Target, a DNA-binding protein from Clostridium: MSKSTIVYKTREVAEMTKKPVATITNEIRKGNIKATKVGKEYLIPQIELYRFLGIETTPQDMDRELYIKDLENKIRVYEFKIKSLKNAIESVENVLRY

Starting binder, an antibody Fv: VH: EVQLVESGGGLVQPGGSLRLSCAASEISLRYAFMRWVRQAPGKGLEWVSDILSPRNKFYADSVKGRFSISRDNSKNTMYLQMSDLRAEDTAVYYCARESSSSGSFPLVWGQGTTVTVSS VL: DIQMTQSPASLSASVGDRVTISCQASQDIDDYLNWYQHKPGRAPKLLIFDADNLHTGVPSRFSGSGSGTHFTLTISSLQPEDIATYYCLQYYDSPITFGGGTKVEIK

The predicted pose of the binder on its target:
């Protein structure tokens, strides 16, 4: 049963951590940061970011934080998916023109 | 209604110290990504400092070594300790936090507190 | 650091006019750009995120466009309450940087 999670784009994580984007993407490719790819973008759950940074949390704190952020972040995931689909549709439309 | 309220600004002499506070209502600052941003008179906005965790604090080059950011979760308050203040530190100081709504990196801002560094 | 250049620095327009504000980045920032409205004595307010997404509660007369290095904020019909300074922000790379602002006034 998946839980809704707070997610960040790769460049958001890079800016928050003051690390190069390539560093973040390499850690994802190595499997050290778990992320979901949507279109060309990786989405990194907040809990994976905190694990990567060594930020200690309790299960109760994470459960409460997830509830507080849950609805706010669902829109964010769908917006990424919609943007990816819009870009794909635009590409198809360009091919179909004379 | 989420609000961030800055306080602790005032008039201080060069070389002096001041501590700014950012208190939150209706939202927890625990684990929140928080920032300080300032605006000098007649100038644009300038990033000052970030806190993600006690071990993940960051500062603009212009304030490194003089400013220290911290967070007290029991008081739901973020702080900016400013030392060795200079005239160029005169500004309105805003605290801000990430709003996770709308799928971006937006900042929810306070109203600001004014710091004036003058003899 | 990525430099953000806004133009114009200030403008005056009549109520009902279409207003366009530009923001130019010193390098390609894809769509990692936000627009903020700042009224004197108030907190800055997010208007547009990721170049072209209207933030919740912002009037539909505001819109954003662009990607790469050139971005615009458009107010389709200027209202008296739109008197403010407008800032762009890039978050493509650290440190985050702001444009110099555009002051909008009513004639």
């Amino acid at each position: 049963m998946s839980k809704s999670t707070i997610v960040y784009k790769t460049r958001e994580v890079a800016e928050m951590t003051k690390k190069p984007v390539a560093t973040i993407t390499n850690e994802i490719r190595k499997g050290n940061i778990k992320a979901t790819k949507v279109g060309k973008e990786y989405l990194i759950p907040q809990i994976e970011l905190y694990r990567f940074l060594g930020i200690e949390t309790t299960p109760q704190d994470m459960d409460r934080e997830l509830y507080i952020k849950d609805l706010e972040n669902k829109i964010r995931v769908y917006e990424f998916k919609i943007k990816s689909l819009k870009n794909a549709i635009e590409s198809v439309e360009n091919v179909l023109r004379y | 209604e989420v609000q961030l309220v800055e306080s602790g600004g005032g008039l201080v002499q060069p070389g002096g110290s001041l501590r700014l506070s950012c208190a939150a209502s209706e939202i927890s600052l625990r684990y929140a990504f928080m920032r300080w941003v300032r605006q000098a008179p007649g100038k644009g906005l300038e990033w000052v400092s970030d806190i993600l965790s006690p071990r993940n604090k960051f500062y603009a080059d212009s304030v490194k070594g003089r400013f220290s950011i911290s967070r007290d979760n029991s008081k739901n308050t973020m702080y900016l300790q400013m030392s060795d203040l200079r005239a160029e530190d005169t500004a309105v100081y805003y605290c801000a936090r990430e709003s996770s709504s709308s799928g971006s990196f937006p900042l929810v801002w306070g109203q600001g507190t004014t710091v004036t560094v003058s003899s | 650091d990525i430099q953000m250049t806004q133009s114009p620095a200030s403008l005056s327009a009549s109520v009902g006019d279409r207003v366009t504000i530009s923001c130019q980045a010193s390098q390609d920032i894809d769509d990692y750009l936000n627009w903020y409205q700042h009224k004197p004595g108030r907190a800055p307010k997010l208007l547009i995120f990721d170049a072209d997404n209207l933030h919740t509660g912002v009037p539909s007369r505001f819109s954003g466009s662009g990607s790469g290095t050139h971005f615009t904020l458009t107010i389709s019909s200027l209202q008296p309450e739109d008197i403010a300074t407008y800032y762009c922000l890039q978050y493509y790379d650290s440190p985050i940087t702001f444009g110099g602002g555009t002051k909008v006034e009513i004639k």

The site is largely helical. It includes one patch around R11, E12, E15 and M16, flanked by Y8 on a strand and K18 in a loop, and another running from Y50 through a loop into the helical stretch from D61 to E79.

Binder residues carry the prefix VH or VL, and unprefixed residues belong to the target. Numbering is sequential along each chain and follows no antibody scheme. Each mutant is compared with the parent, the best design so far. All structures and outcomes here are computed from models of the interface, and none is measured.

## Mutant 1: CDR-H1

The substitutions are VH Y31I + VH F33Y. VH Y31 hydrogen-bonds to Y50 through its backbone and lies against Y50, I55, T57 and D61, while VH F33 rests on M16.

The result is a predicted gain, and this mutant becomes the parent. VH I31 keeps the backbone bond and its contacts with Y50 and D61. VH Y33 stays on M16 and adds a hydrogen bond to K18. The binder also resettles: VH S104 reaches M16, VH F105 leaves E12 and M16, and VH R30 bonds to the E56 backbone. The smaller isoleucine may permit a better fit, but the two effects cannot be separated.

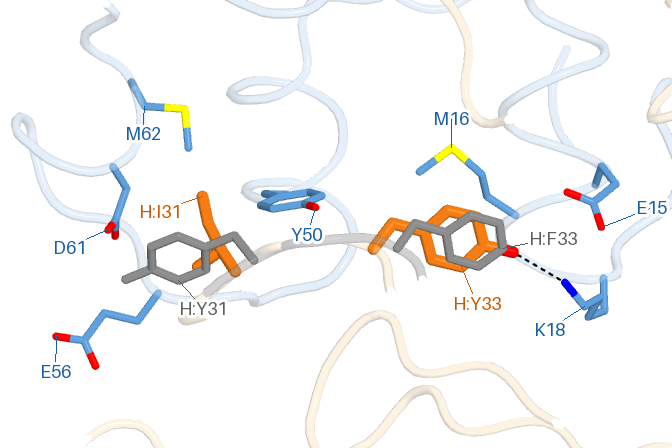
VH Y31I + VH F33Y near M16, K18, Y50 and D61, with old side chains gray, new ones orange and target residues blue. The close-ups each come from a single predicted structure, whose polar contacts are dashed; the text counts only contacts that most of the models share.

## Mutant 2: CDR-H3 and CDR-L3

In VH S99D + VL Y92K, the serine has no lasting target contact. The tyrosine lies along R11 and hydrogen-bonds to it through both backbone and side chain.

This mutant scores far below the parent and cannot be placed reliably on the target. A lysine beside R11 may be repelled, although the new aspartate could also be responsible.

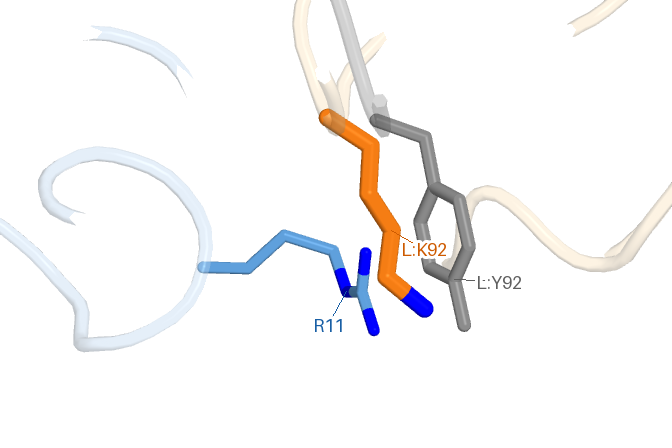
VL Y92K beside R11, overlaid on the parent's pose.

## Mutant 3: CDR-H1 and CDR-H2

Next comes VH I27S + VH F58Y. VH I27 makes no consistent contact, and VH F58 covers T17 and K18.

A large predicted loss follows, with no dependable model of the complex. The isoleucine may support its own loop, or the added hydroxyl may fit poorly near T17.

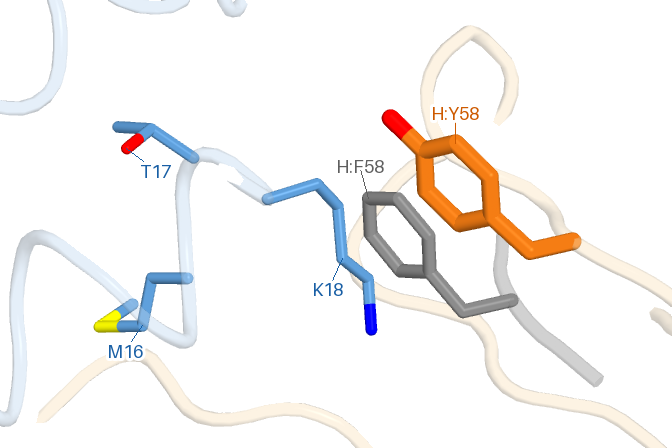
VH F58Y with M16, T17 and K18.

## Mutant 4: CDR-H1 and CDR-H3

VH I31Y + VH S104L restores the starting tyrosine and enlarges a serine. VH I31 sits against Y50 and D61, with a backbone bond to Y50. VH S104 touches Y8 and M16 and bonds to E12 through its backbone.

The pair is expected to reduce affinity sharply, and the binding mode becomes uncertain. Since the starting design accommodates VH Y31, crowding by the leucine is a plausible but unproven cause.

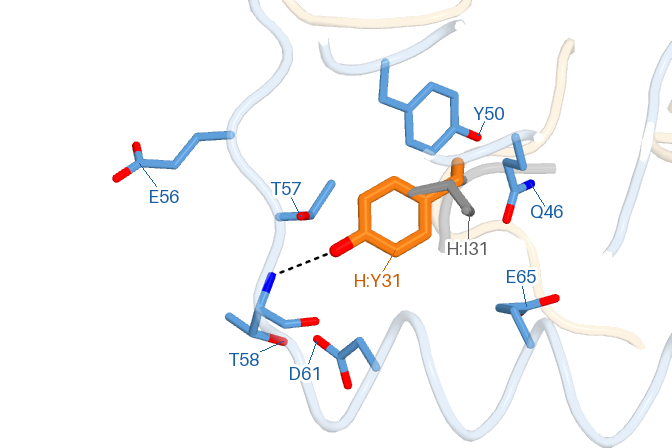
VH I31Y among Y50, T57, D61 and E65.

## Mutant 5: CDR-H1 and CDR-L1

VH Y33E + VL Y32N replaces two aromatic residues. VH Y33 contacts M16 and hydrogen-bonds to K18, while VL Y32 leans on K9 and R11.

The mutant falls far below the parent in score, and no trustworthy pose emerges. Glutamate is probably a poor partner for nonpolar M16, and asparagine offers less surface to the long lysine and arginine side chains.

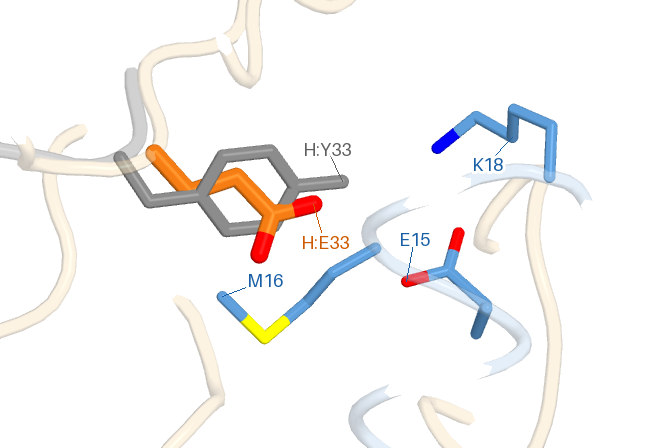
VH Y33E near E15, M16 and K18, overlaid on the parent's pose.

## Mutant 6: CDR-L3

Here the substitutions are VL Y91Q + VL S94G. In the parent, VL Y91 rests against E12 and VL S94 against K18.

The predicted loss is large, and the model cannot settle on an orientation. Removing the ring may uncover E12, while glycine may loosen the loop.

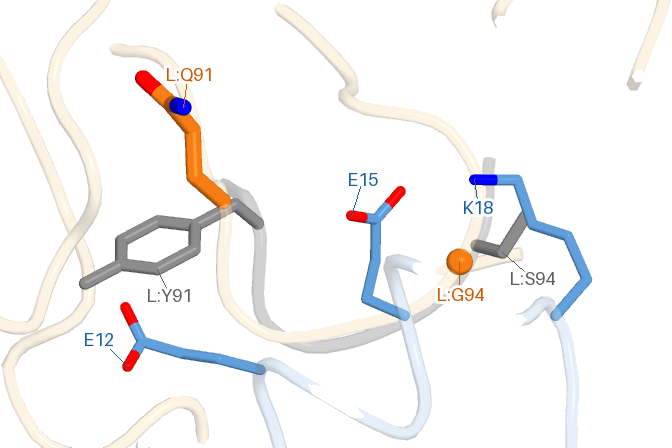
VL Y91Q + VL S94G with E12, E15 and K18, overlaid on the parent's pose.

## Mutant 7: CDR-H2 and CDR-H3

VH F58Y + VH G103P changes the ring over T17 and K18, along with a glycine that only grazes Y8 and E12.

This mutant scores below the parent. VH Y58 keeps K18 but loses T17, and VH P103 brushes V7 and E12. VH F105 returns to E12 and M16, but VH S104 leaves M16 and VH Y33 loses its bond to K18. Both mutants containing VH F58Y fare worse, which suggests that the hydroxyl is unhelpful, though neither isolates it.

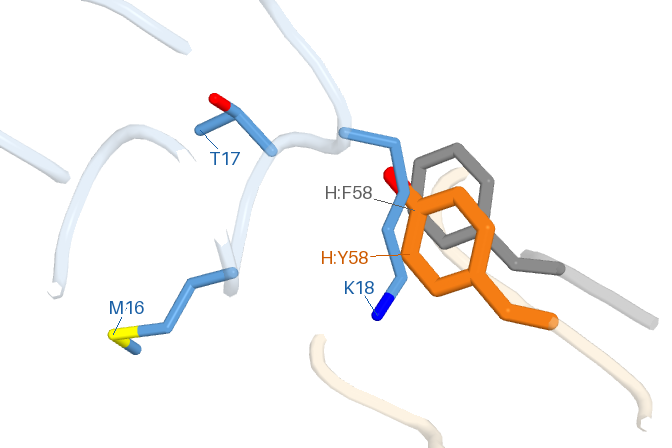
VH F58Y alongside M16, T17 and K18.

## Mutant 8: CDR-H2 and CDR-H3

In VH R55D + VH S104I, the arginine has no regular partner on the target. The serine touches Y8 and M16, with its backbone bonded to E12.

The outcome is a large predicted loss. VH D55 also finds no partner. VH I104 contacts E12, E15 and M16 but lacks the backbone bond. The binder moves, pulling VL Y91 off E12 and VL I96 off E15. The branched side chain may wedge the surfaces apart, although the charge reversal could contribute.

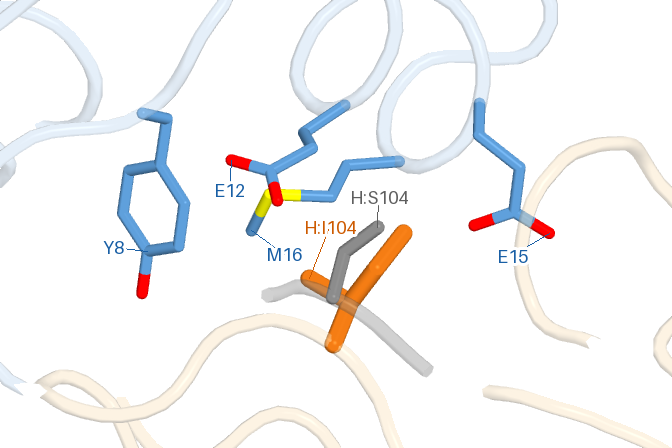
VH S104I with Y8, E12, E15 and M16.

## Mutant 9: CDR-H1 and CDR-L3

VH R30P + VL S94P introduces two prolines. VH R30 forms a salt bridge with D61 and a hydrogen bond to the E56 backbone, and VL S94 touches K18.

Affinity is expected to drop steeply, and the complex cannot be modelled with confidence. Proline cannot supply the arginine's charge, and its restricted backbone may distort either loop.

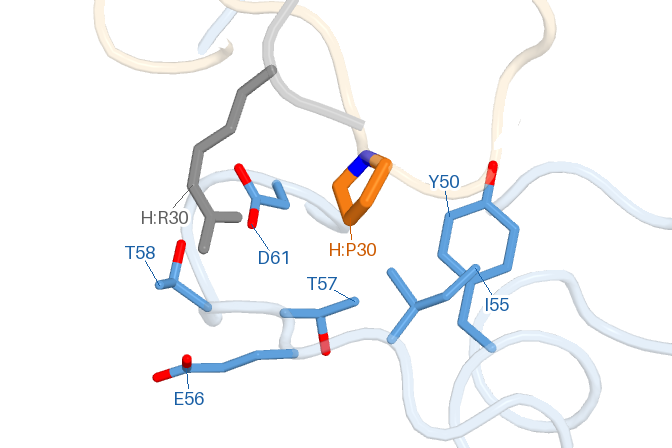
VH R30P near E56 and D61, overlaid on the parent's pose.

## Mutant 10: CDR-H3 and CDR-L3

The next pair is VH E98L + VL D93P. The glutamate lies against Y8 and hydrogen-bonds to it, whereas the aspartate only skims R11 and E15.

It scores far below the parent, with no reliable placement. Leucine may be awkward beside Y8, or proline may bend CDR-L3 near R11.

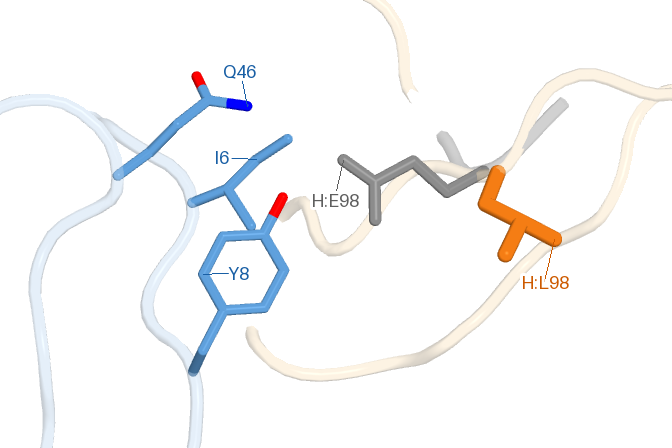
VH E98L with I6, Y8 and Q46, overlaid on the parent's pose.

## Mutant 11: CDR-L3

VL D93H alone replaces the aspartate at the margin of R11 and E15.

This single substitution brings a large predicted loss. VL H93 has only a glancing contact with R11. VL S94 gains a hydrogen bond to E15, while VL D50 comes close to the similarly charged E12. That repulsion, or the removal of a negative charge near R11, may matter, but the contacts explain the size of the loss poorly.

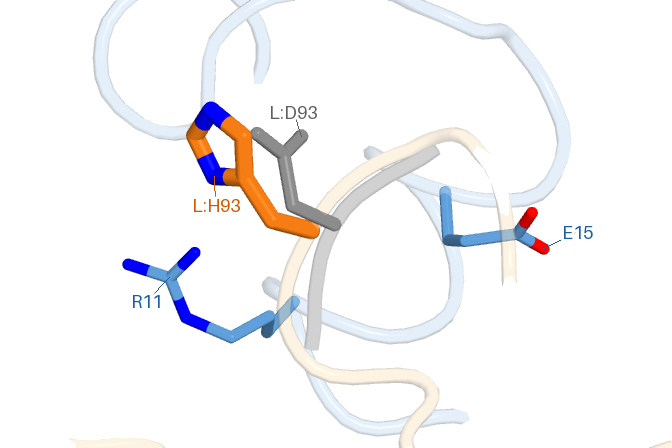
VL D93H beside R11 and E15.

## Mutant 12: CDR-H1 and CDR-H3

VH Y33F + VH E98S restores the starting phenylalanine and shortens the glutamate. VH Y33 contacts M16 and bonds to K18, while VH E98 contacts and bonds to Y8.

Together they are expected to enhance affinity, and both pass into the new parent. VH F33 remains on M16, VH S98 has no persistent contact, and VH L52 now reaches M16 too. The hydrogen bonds to K18 and Y8 therefore appear dispensable. Better nonpolar cover of M16, or one less acid near an acidic surface, could explain the gain.

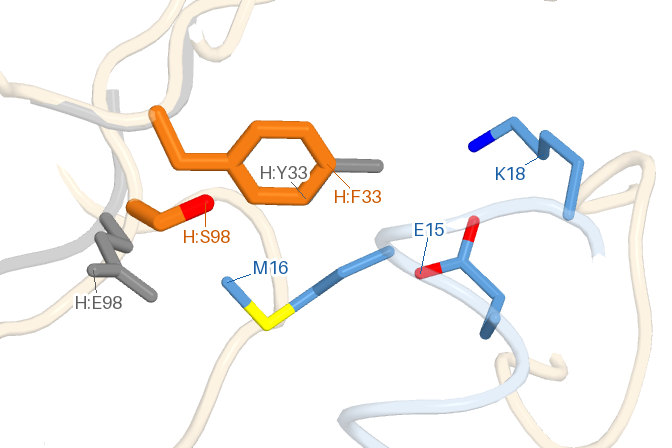
VH Y33F + VH E98S with E15, M16 and K18, the earlier binder overlaid on the new pose.

## Mutant 13: CDR-H1 and CDR-H3

VH I31Y + VH S104L is now tested on the new parent. VH I31 touches Y50, T57 and D61, and VH S104 touches E12 and M16. Their backbones bond to Y50 and E12, respectively.

Again the predicted loss is large and the pose unresolved. Every mutant with a bulky residue in place of VH S104 scores poorly, which suggests limited room, though each carries a second substitution.

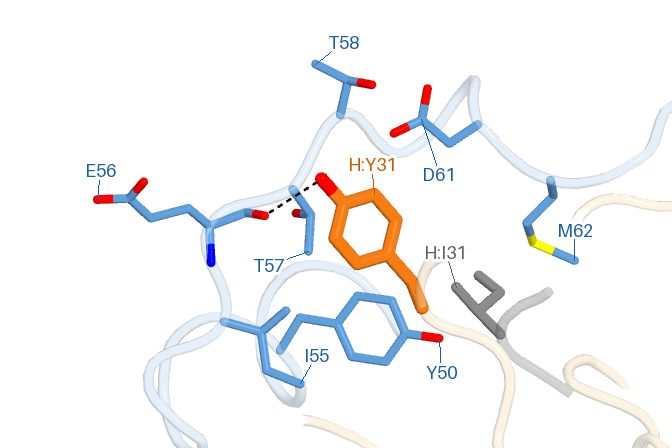
VH I31Y among Y50, I55, T57 and D61.

## Mutant 14: CDR-L3

VL Y92G removes the ring that lies along R11, at a position where both side chain and backbone hydrogen-bond to that arginine.

Predicted affinity is essentially unchanged, and the parent is retained. VL G92 preserves the backbone bond, and the VL D28 backbone adds another to R11. VL Y32 and VH S104 make new interactions with E12. These may compensate for the ring, so the loss in mutant 2 probably has a cause beyond its absence.

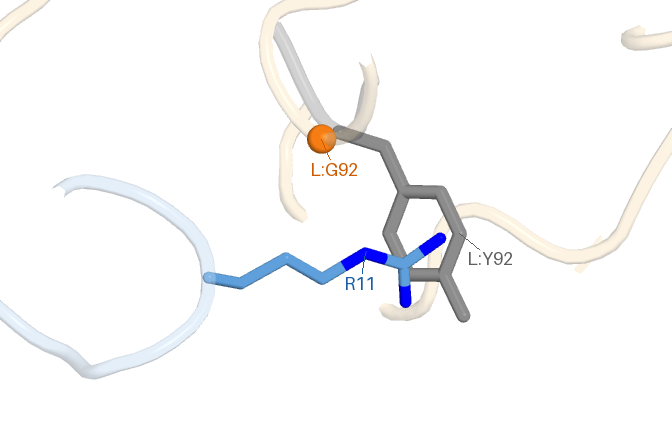
VL Y92G next to R11.

## Mutant 15: CDR-H2

VH S53G removes a small side chain that rests against I55.

The mutant scores above the parent and replaces it. VH G53 hardly meets I55, but neighbouring VH L52 gains contact with L53, and VH S104 adds a side-chain hydrogen bond to E12. Glycine probably gives the loop room or flexibility to seat the leucine better.

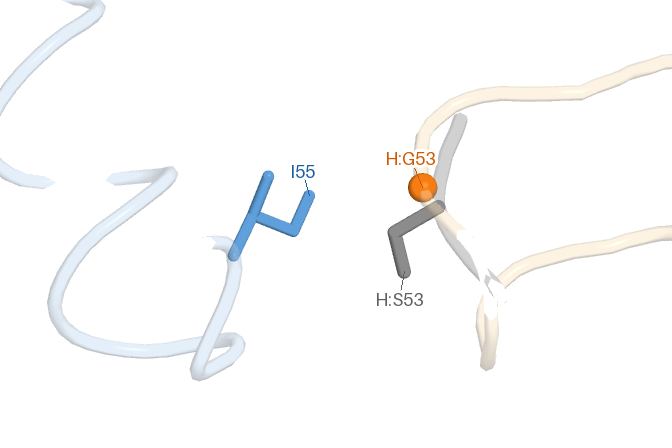
VH S53G next to I55.

## Mutant 16: CDR-H2 and CDR-H3

In VH F58D + VH S99I, the phenylalanine covers T17 and K18, and the serine by now hydrogen-bonds to E72.

A large predicted loss results. VH D58 scarcely reaches K18 despite their opposite charges, and VH I99 touches E72 without bonding. The binder shifts and gains contacts with L53 and E56, but VH W47 leaves K18, VH L52 leaves M16 and VH S28 leaves R64. Lost aromatic cover and the lost hydrogen bond may both contribute.

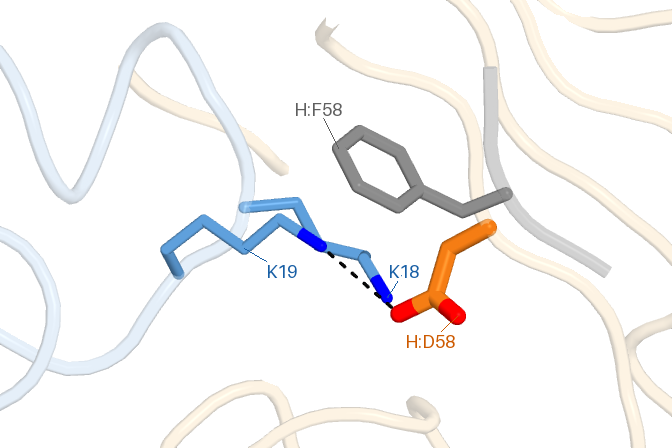
VH F58D with K18 and K19, the earlier binder overlaid on the new pose.

## The resulting design

The best design is mutant 15, which differs from the start by VH Y31I + VH S53G + VH E98S. It scores far above the starting design, and its interface is predicted with confidence.

Final sequence: VH: EVQLVESGGGLVQPGGSLRLSCAASEISLRIAFMRWVRQAPGKGLEWVSDILGPRNKFYADSVKGRFSISRDNSKNTMYLQMSDLRAEDTAVYYCARSSSSSGSFPLVWGQGTTVTVSS VL: DIQMTQSPASLSASVGDRVTISCQASQDIDDYLNWYQHKPGRAPKLLIFDADNLHTGVPSRFSGSGSGTHFTLTISSLQPEDIATYYCLQYYDSPITFGGGTKVEIK

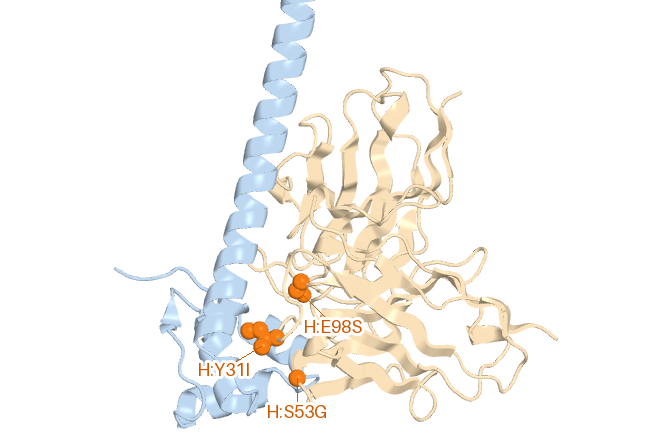
The final complex, with the target pale blue, the binder pale orange and side chains that differ from the start as orange spheres.

## What the target wants

The predictions favor nonpolar cover over M16, Y50 and L53, supplied by VH I31, VH F33 and VH L52, with glycine at VH 53. They favor aromatic residues against T17 and K18 (VH F58 and VH W47), E12 (VL Y91) and R11 (VL Y32). At VL 92, the backbone bond to R11 appears to matter more than the ring.

Across the acidic surfaces, the preferred CDR-H3 is small and polar: VH S104 bonds to E12, and VH S99, VH S100 and VH S101 bond to E65 or E72. VH 98 needs no direct contact. Salt bridges join VH R30 to D61, VH R35 to E15, VH D50 to K18 and VH R97 to E65, although none is tested in isolation.

The predictions argue against bulk at VH 104, acids at VH 33 or VH 58, lysine beside R11, and the prolines tried in these loops. These cautions come from paired substitutions and remain tentative. The clearest evidence, from single substitutions, favors adopting VH G53 and keeping VL D93, even though both have little direct contact with the target.